Reshaping a nanobody against a DUF6247 family protein

The target is a DUF6247 family protein from Streptomyces phaeochromogenes.

Target sequence: MVAHAAELDPVVPPMPERTPKALREAIAEHTPKLLPDFDEHWKWAIADTFDLGPVPAFVAFWWGEYAIARDSELDAHVHDLEHRAAESTETAEAKALLEEASKIRYRVRELEPGE

Starting nanobody, numbered sequentially along the chain: QVQLVESGGGPVEAGGSLRLSCAASGRTFRIYYMAWFRQAPGKEREFLSVLLRSGVATSIADSVKGRFTMSRDPAKITVYLQMNGLKPEDTAVYYCAAYSWDSVLGLFDEEAYGDWGQGTQVTVSS

Modelled complex:
């Protein structure tokens, strides 16, 4: 019997703990397409420099990238906004669409672990 | 840490065409947004177009919409600016720039772009 199958929604994995290690593990598991760029960025920004200064910005950046990529509906929505901006014949409309996409990219950085 | 080199500028007659190239190096190019700017003599730097994350570009300046098309080589990390119907007012130094990965500034703010090429001169004769 397929009880409640119609009530199941696609699972959006929760945000991990806010550390480079936990974020990398979540990316590897749920959004593996991001992993090569994540690792390359860590290498040249942190590992090769022996400088931890960039770590908060690094985590904020990849937190936002993961938050969108792990959520297929949100990812599709952001890309739709950007695509529509590219097709628009009106400069004001194109700017407004890109600004809306940017607000989403910025807002997801405020998600908390577990959300 | 992205190195950018523009090329393809030079003199051209009004009504002509040029194709500018921006060769990018660095391992994180794909996570950057790329843009073309220009600066005419005595004028402020003007934002022209941006390459979106999807790989599709859009012209932002009304003065060039329909005439300039930004694109990229899918096999390489090179971006282009195809410039058609050139006018004397298009005379400027043209720059490509990469959006800073750690920026919190708006996409159209030139201060959001941390890596810039040296620029290539385009001179359109009347």

All structures and binding effects here are computed rather than measured, so they may be mistaken.

What happens when the nanobody takes Arg27His and Phe108Tyr? Its Arg27, in CDR1, grazes target Glu40, while Phe108, in CDR3, rests against target Lys95, Leu98 and Glu99. The variant ranks lower than the starting design, which remains the incumbent. His27 meets target Trp44, but Tyr108 keeps only Lys95. The added hydroxyl may suit that helical surface poorly, though either substitution could be responsible.

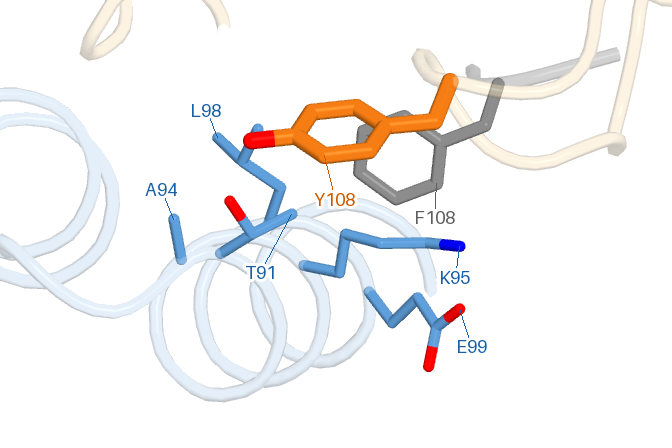
Phe108Tyr is shown with the old side chain in gray, the new in orange, and target residues including Lys95, Leu98 and Glu99 in blue. Throughout, dashed lines are the polar contacts of just the one model drawn; the text goes by what most predictions agree on, which may be fewer bonds.

How does Phe108Tyr fare alongside Thr58Trp? In CDR2, Thr58 hydrogen-bonds to the backbone of target Ala85 and touches Ala86, near the patch under binder Phe108. This pair is predicted to weaken binding. Trp58 spreads over target Ala86, Ala94, Lys95 and Leu98 but loses the backbone bond, and Tyr108 bonds to target Glu99 while leaving Leu98. The wider coverage may not repay what is lost.

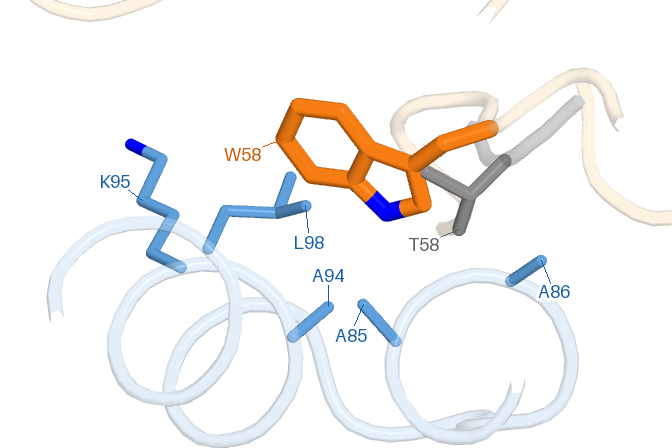
Thr58Trp appears with target Ala85, Ala86, Ala94, Lys95 and Leu98.

What follows from Trp101Tyr with Phe108Asn? In CDR3, Trp101 nestles among target His41, Trp44, Pro54, Ala57, Phe58 and Phe61, and Phe108 covers the patch around target Leu98. The variant comes out far behind in the prediction. It cannot be placed reliably on the target, so its contacts are unknown. Shrinking one aromatic side chain and making another polar plausibly removes important hydrophobic burial.

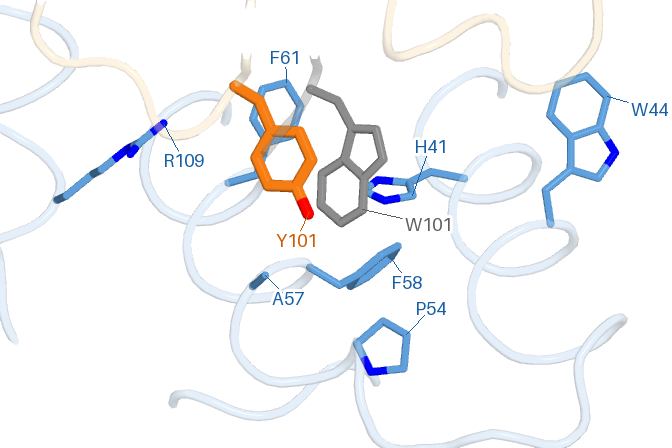
Trp101Tyr is drawn with target residues including His41, Trp44, Phe58 and Phe61.

What does Tyr99Glu do alone? This CDR3 tyrosine has no consistent target contact in the incumbent. The substitution is predicted to impair binding greatly. Glu99 finds no steady partner either, and binder Trp101 loses touch with target Trp44. The contacts explain little, but the tyrosine may support the loop's shape in a way that a charged side chain cannot.

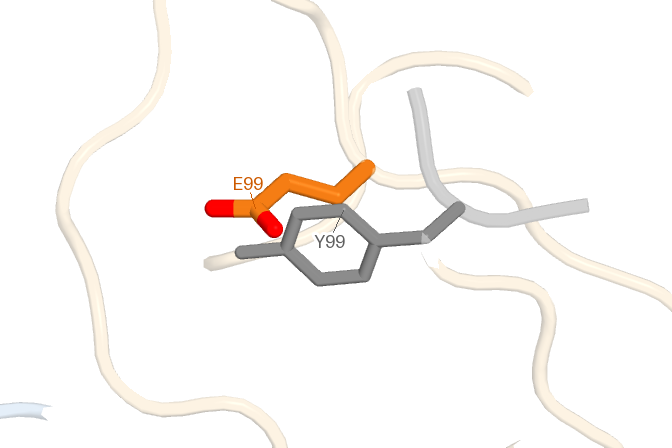
Tyr99Glu is shown with no target residue near enough to draw.

Where do Arg30Ser and Val104Thr leave the design? Arg30, in CDR1, lacks a steady partner, and Val104, in CDR3, leans on target Tyr106. The variant ranks higher and becomes the incumbent. Ser30 hydrogen-bonds to target Asp37, while Thr104 only brushes Tyr106. Binder Ile31 and Tyr32 also settle against target Trp44, and binder Arg53 against target Phe61. A small polar residue may let CDR1 sit closer, although neither substitution is tested alone.

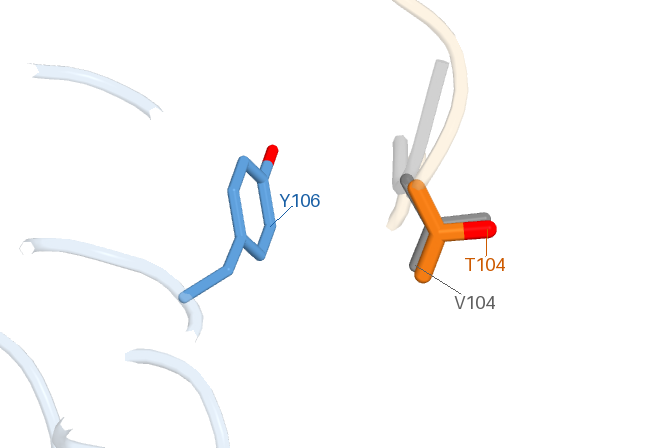
Val104Thr appears beside target Tyr106.

What is the effect of Arg27Asp with Phe108Tyr? Binder Arg27 now lies against target Trp44, and Phe108 still occupies the Leu98 patch. The variant underperforms in silico by a wide margin. Asp27 keeps Trp44 and bonds to target His41, and Tyr108 bonds to the backbone of target Lys95. However, the nanobody shifts, separating its Ser30 from target Asp37 and its Ile31 from His41 and Trp44. The new bonds seem to come at the expense of a better arrangement.

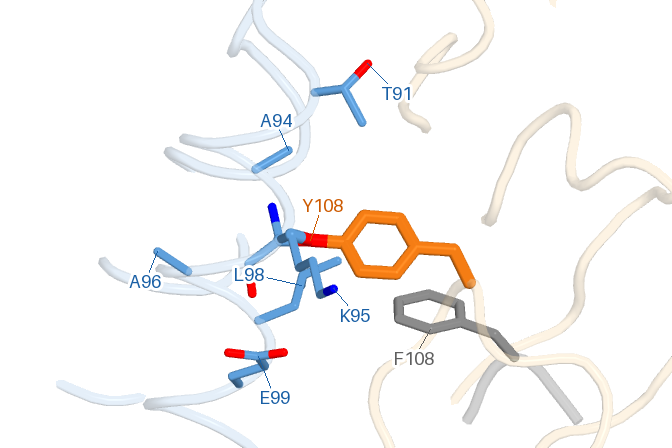
Phe108Tyr is drawn with target residues including Lys95, Leu98 and Glu99.

How does CDR3 respond to Ser103Thr and Leu107Trp? The backbone of Ser103 hydrogen-bonds to target Tyr106, and Leu107 touches target Leu98. The pair is predicted to weaken binding sharply. Trp107 still reaches Leu98, but Thr103 has no lasting contact, and binder Ile31 and Arg53 leave target Phe61. Branching at one position or bulk at the other may disturb how the loop sits.

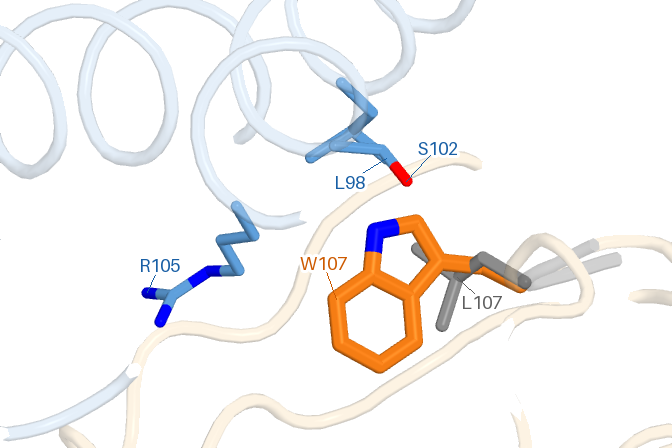
Leu107Trp appears with target Leu98, Ser102 and Arg105.

What comes of Tyr32Val with Leu52Phe? Binder Tyr32 rests on target Trp44, and Leu52, in CDR2, on target Glu82 and Leu98. This variant ranks far lower. Phe52 keeps the same partners, whereas Val32 meets target Phe61 instead. Binder Phe29 moves onto target Glu40, His41 and Trp44, while binder Ser30 loses its bond and Ile31 leaves His41 and Trp44. The Arg27Asp variant shows a similar rearrangement, suggesting that this CDR1 placement is unfavorable.

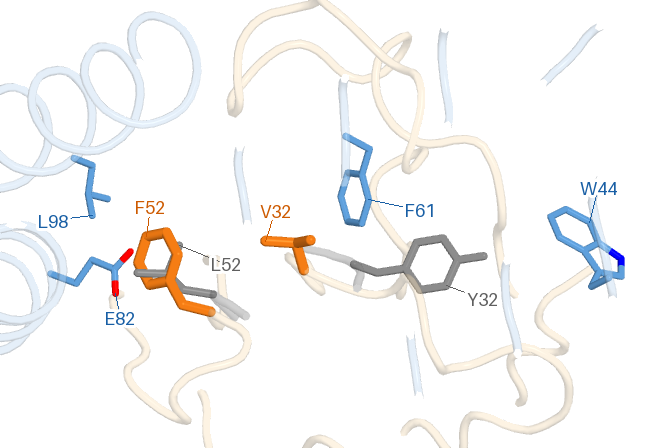
Leu52Phe and Tyr32Val are shown with target Trp44, Phe61, Glu82 and Leu98.

How do the hydrophobic substitutions Arg27Ile and Thr58Phe compare with the incumbent? They replace residues that contact target Trp44 and target Ala85 and Ala86, respectively. The variant comes out behind in the prediction. Ile27 has no steady contact, and Phe58 lies against target Ala85, Ala86 and Leu98 without the backbone bond. As with tryptophan at 58, a ring may be a poor trade for a well-placed hydroxyl, though losing Arg27 could also matter.

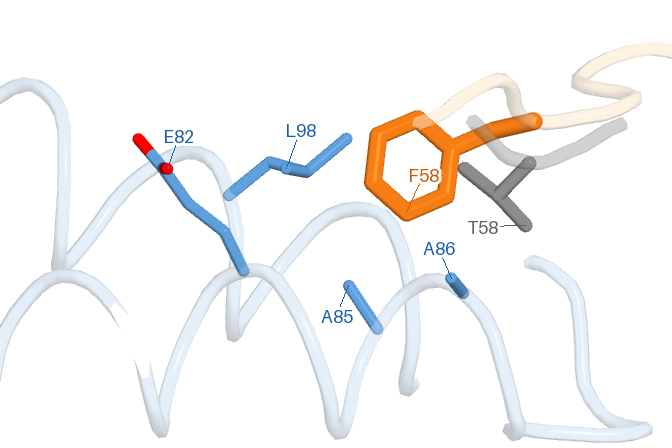
Thr58Phe is drawn with target Glu82, Ala85, Ala86 and Leu98.

What about Arg27Phe with Thr28Glu? In CDR1, Arg27 contacts target Trp44, and Thr28 skims target Glu40. Together the substitutions are predicted to impair binding. Phe27 touches both Glu40 and Trp44, but Glu28 puts a negative charge near Glu40, and binder Thr58 loses its bond to target Ala85. Repulsion between the glutamates is a plausible contributor.

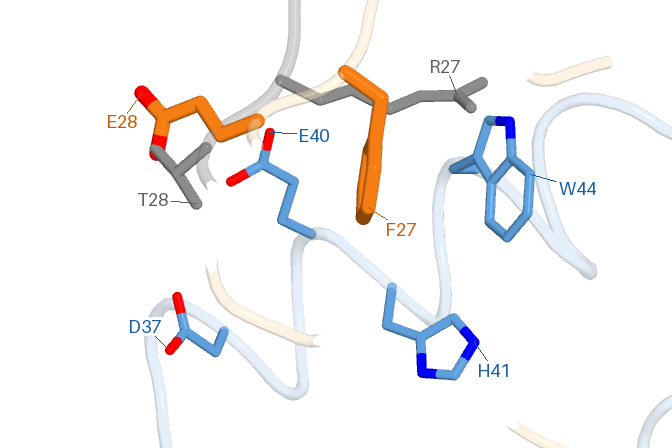
Arg27Phe and Thr28Glu appear with target Asp37, Glu40, His41 and Trp44.

What does Ser103Tyr do by itself? It enlarges the residue whose backbone bonds to target Tyr106. The variant ranks far lower. Tyr103 reaches target Ser102, Arg105, Tyr106 and Arg109, yet the bond disappears, and the nanobody's framework residues Ile60 and Lys65 lose contacts with target Lys95, Thr89 and Glu90. Accommodating the ring may tilt the nanobody away elsewhere.

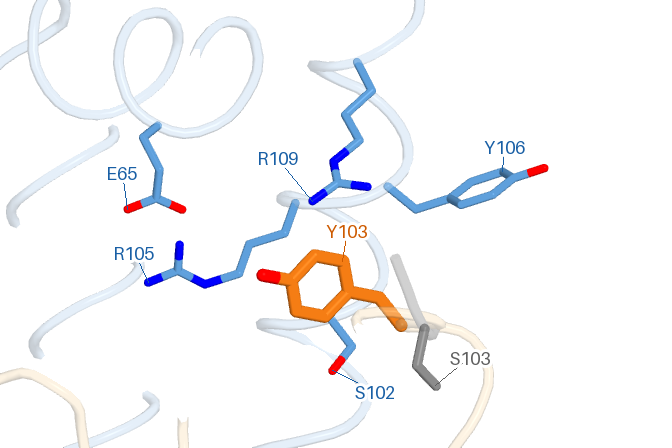
Ser103Tyr is shown with the old binder overlaid on the new pose, near target Glu65, Ser102, Arg105, Tyr106 and Arg109.

What happens when Val56Thr accompanies Tyr99Glu? In CDR2, Val56 lightly touches target Glu82, His83 and Ala86, and in this incumbent Tyr99 hydrogen-bonds to target Tyr106. The variant underperforms heavily in silico. No dependable placement emerges from which to read contacts. Glu99 is the likelier cause, given its earlier result alone, but Thr56 may contribute.

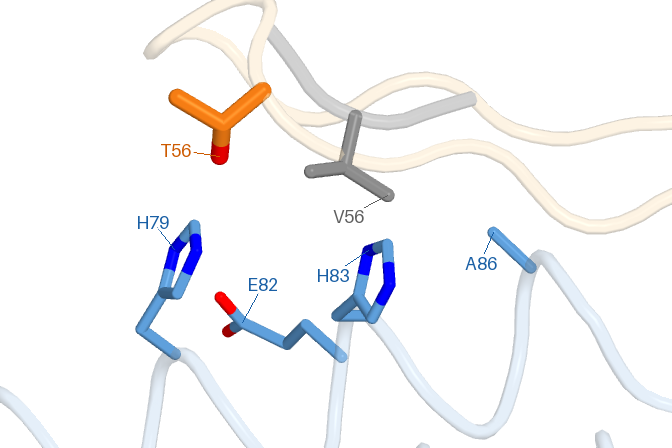
Val56Thr is drawn with target His79, Glu82, His83 and Ala86.

How do the smaller side chains of Ser103Ala and Leu107Thr fare? The outgoing residues supply the backbone bond to target Tyr106 and a hydrophobic contact with target Leu98. The variant comes out far behind in the prediction. Ala103 merely grazes target Arg109, and Thr107 scarcely reaches target Leu98 and Ser102. Every replacement tried for binder Ser103 loses the bond, so serine may help set the backbone geometry it requires.

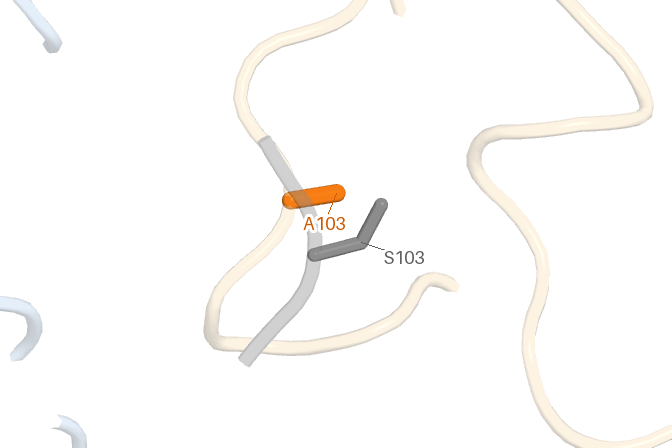
Ser103Ala appears with no target residue close enough to include.

What does Tyr33Arg change? In the incumbent's CDR1, Tyr33 makes only glancing contact with target Arg105. The substitution is predicted to strengthen binding and is carried forward. Arg33 hydrogen-bonds to target Tyr106, while binder Leu52 leaves target Leu98. The flexible side chain's new bond may help, but so might simply removing the ring.

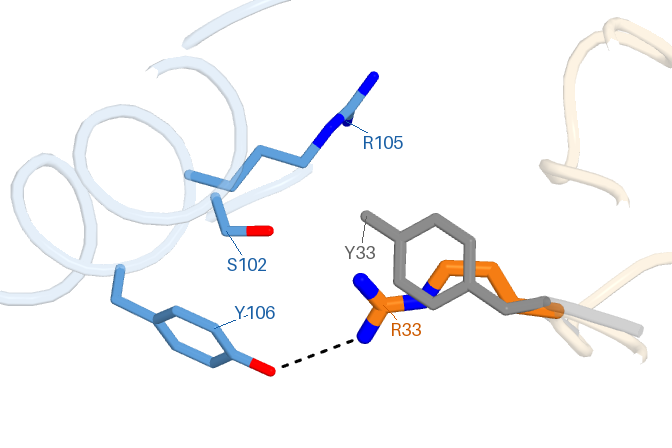
Tyr33Arg is shown with target Ser102, Arg105 and Tyr106.

What results from Arg33Asp with Thr104Ile? Binder Arg33 bonds to target Tyr106, and Thr104 brushes target Tyr106 and Arg109. The variant outperforms the incumbent in silico and replaces it. Asp33 has no steady contact and Ile104 only skims Tyr106, while binder Ser54 gains a bond to target Glu82 and binder Lys65 reaches target Thr91. The substituted residues' contacts do not explain the gain. Aspartate might suit the positive charge around target Arg105, but its effect cannot be separated from isoleucine's.

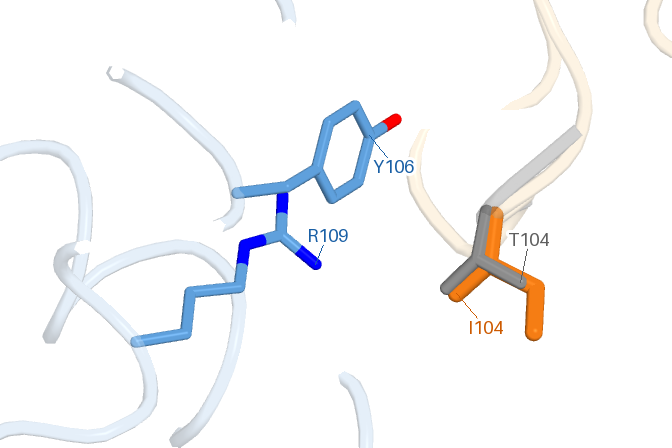
Thr104Ile appears beside target Tyr106 and Arg109.

How does CDR2 respond to Leu52Val and Ala57Gly? Leu52 rests against target Glu82, and Ala57 just reaches target Ala86. The variant ranks about level, so the incumbent stays. Val52 keeps Glu82, Gly57 grazes target Glu82 and Leu98, and the framework exchanges some contacts for others. The gains and losses may roughly cancel.

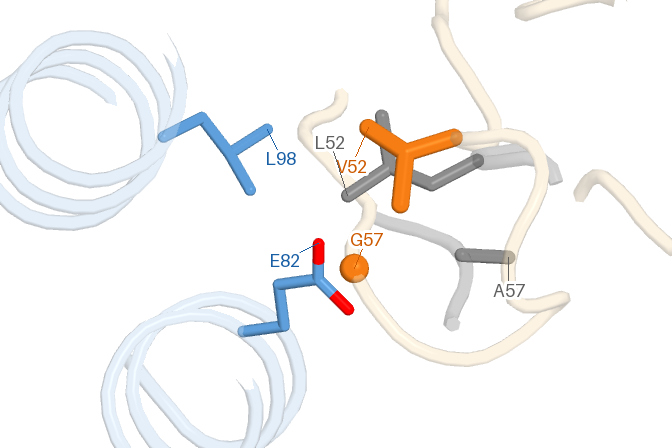
Leu52Val and Ala57Gly are drawn with target Glu82 and Leu98.

The best design overall carries Arg30Ser, Tyr33Asp and Val104Ile relative to the start. It ranks far higher than the starting nanobody, and its interface is predicted with confidence.

Final sequence: QVQLVESGGGPVEAGGSLRLSCAASGRTFSIYDMAWFRQAPGKEREFLSVLLRSGVATSIADSVKGRFTMSRDPAKITVYLQMNGLKPEDTAVYYCAAYSWDSILGLFDEEAYGDWGQGTQVTVSS

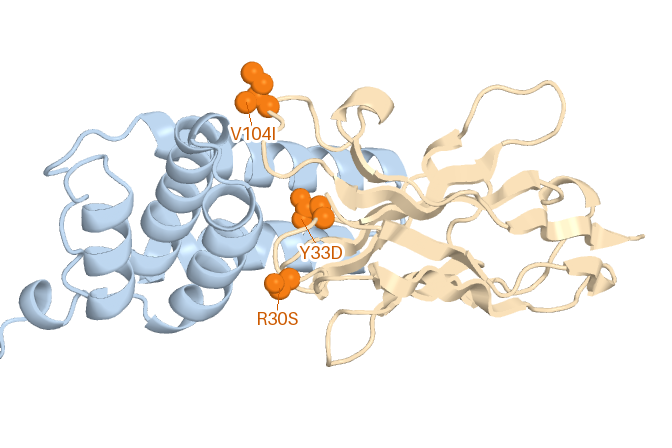
The whole final complex shows the target in pale blue, the binder in pale orange, and side chains that differ from the start as orange spheres.

The predictions favor a binder that keeps its hydrophobic CDR3 contacts: Trp101 in the largely aromatic pocket around target Trp44, Phe58 and Phe61, and Leu107 and Phe108 against target Leu98. They also favor tyrosine at 99 and serine at 103, both residues bonding to target Tyr106. In CDR2, the preferred design has small hydroxyl side chains at 54 and 58, bonding to target Glu82 and the Ala85 backbone, and its Arg53 forms a salt bridge with target Glu65. Framework Ile60, Asp62 and Lys65 extend the interface around target Thr91 and Lys95, though they are untested, as are binder Arg53 and Ser54.

In CDR1, the favored arrangement puts a small polar Ser30 by target Asp37, Ile31 against target His41 and Phe61, and Arg27 and Tyr32 against target Trp44. Binder position 33 accepts either charge in the settings tried, and 104 accommodates valine, threonine or isoleucine.

The predictions argue most directly against glutamate at binder position 99 and tyrosine at 103. Paired substitutions also cast doubt on aromatic rings at 58, tyrosine at 108, an acid beside target Glu40, and replacing binder Arg27, Tyr32, Trp101 or Leu107. Throughout, they tend to favor preserving the fit of the loops over adding bulk to gain local contacts.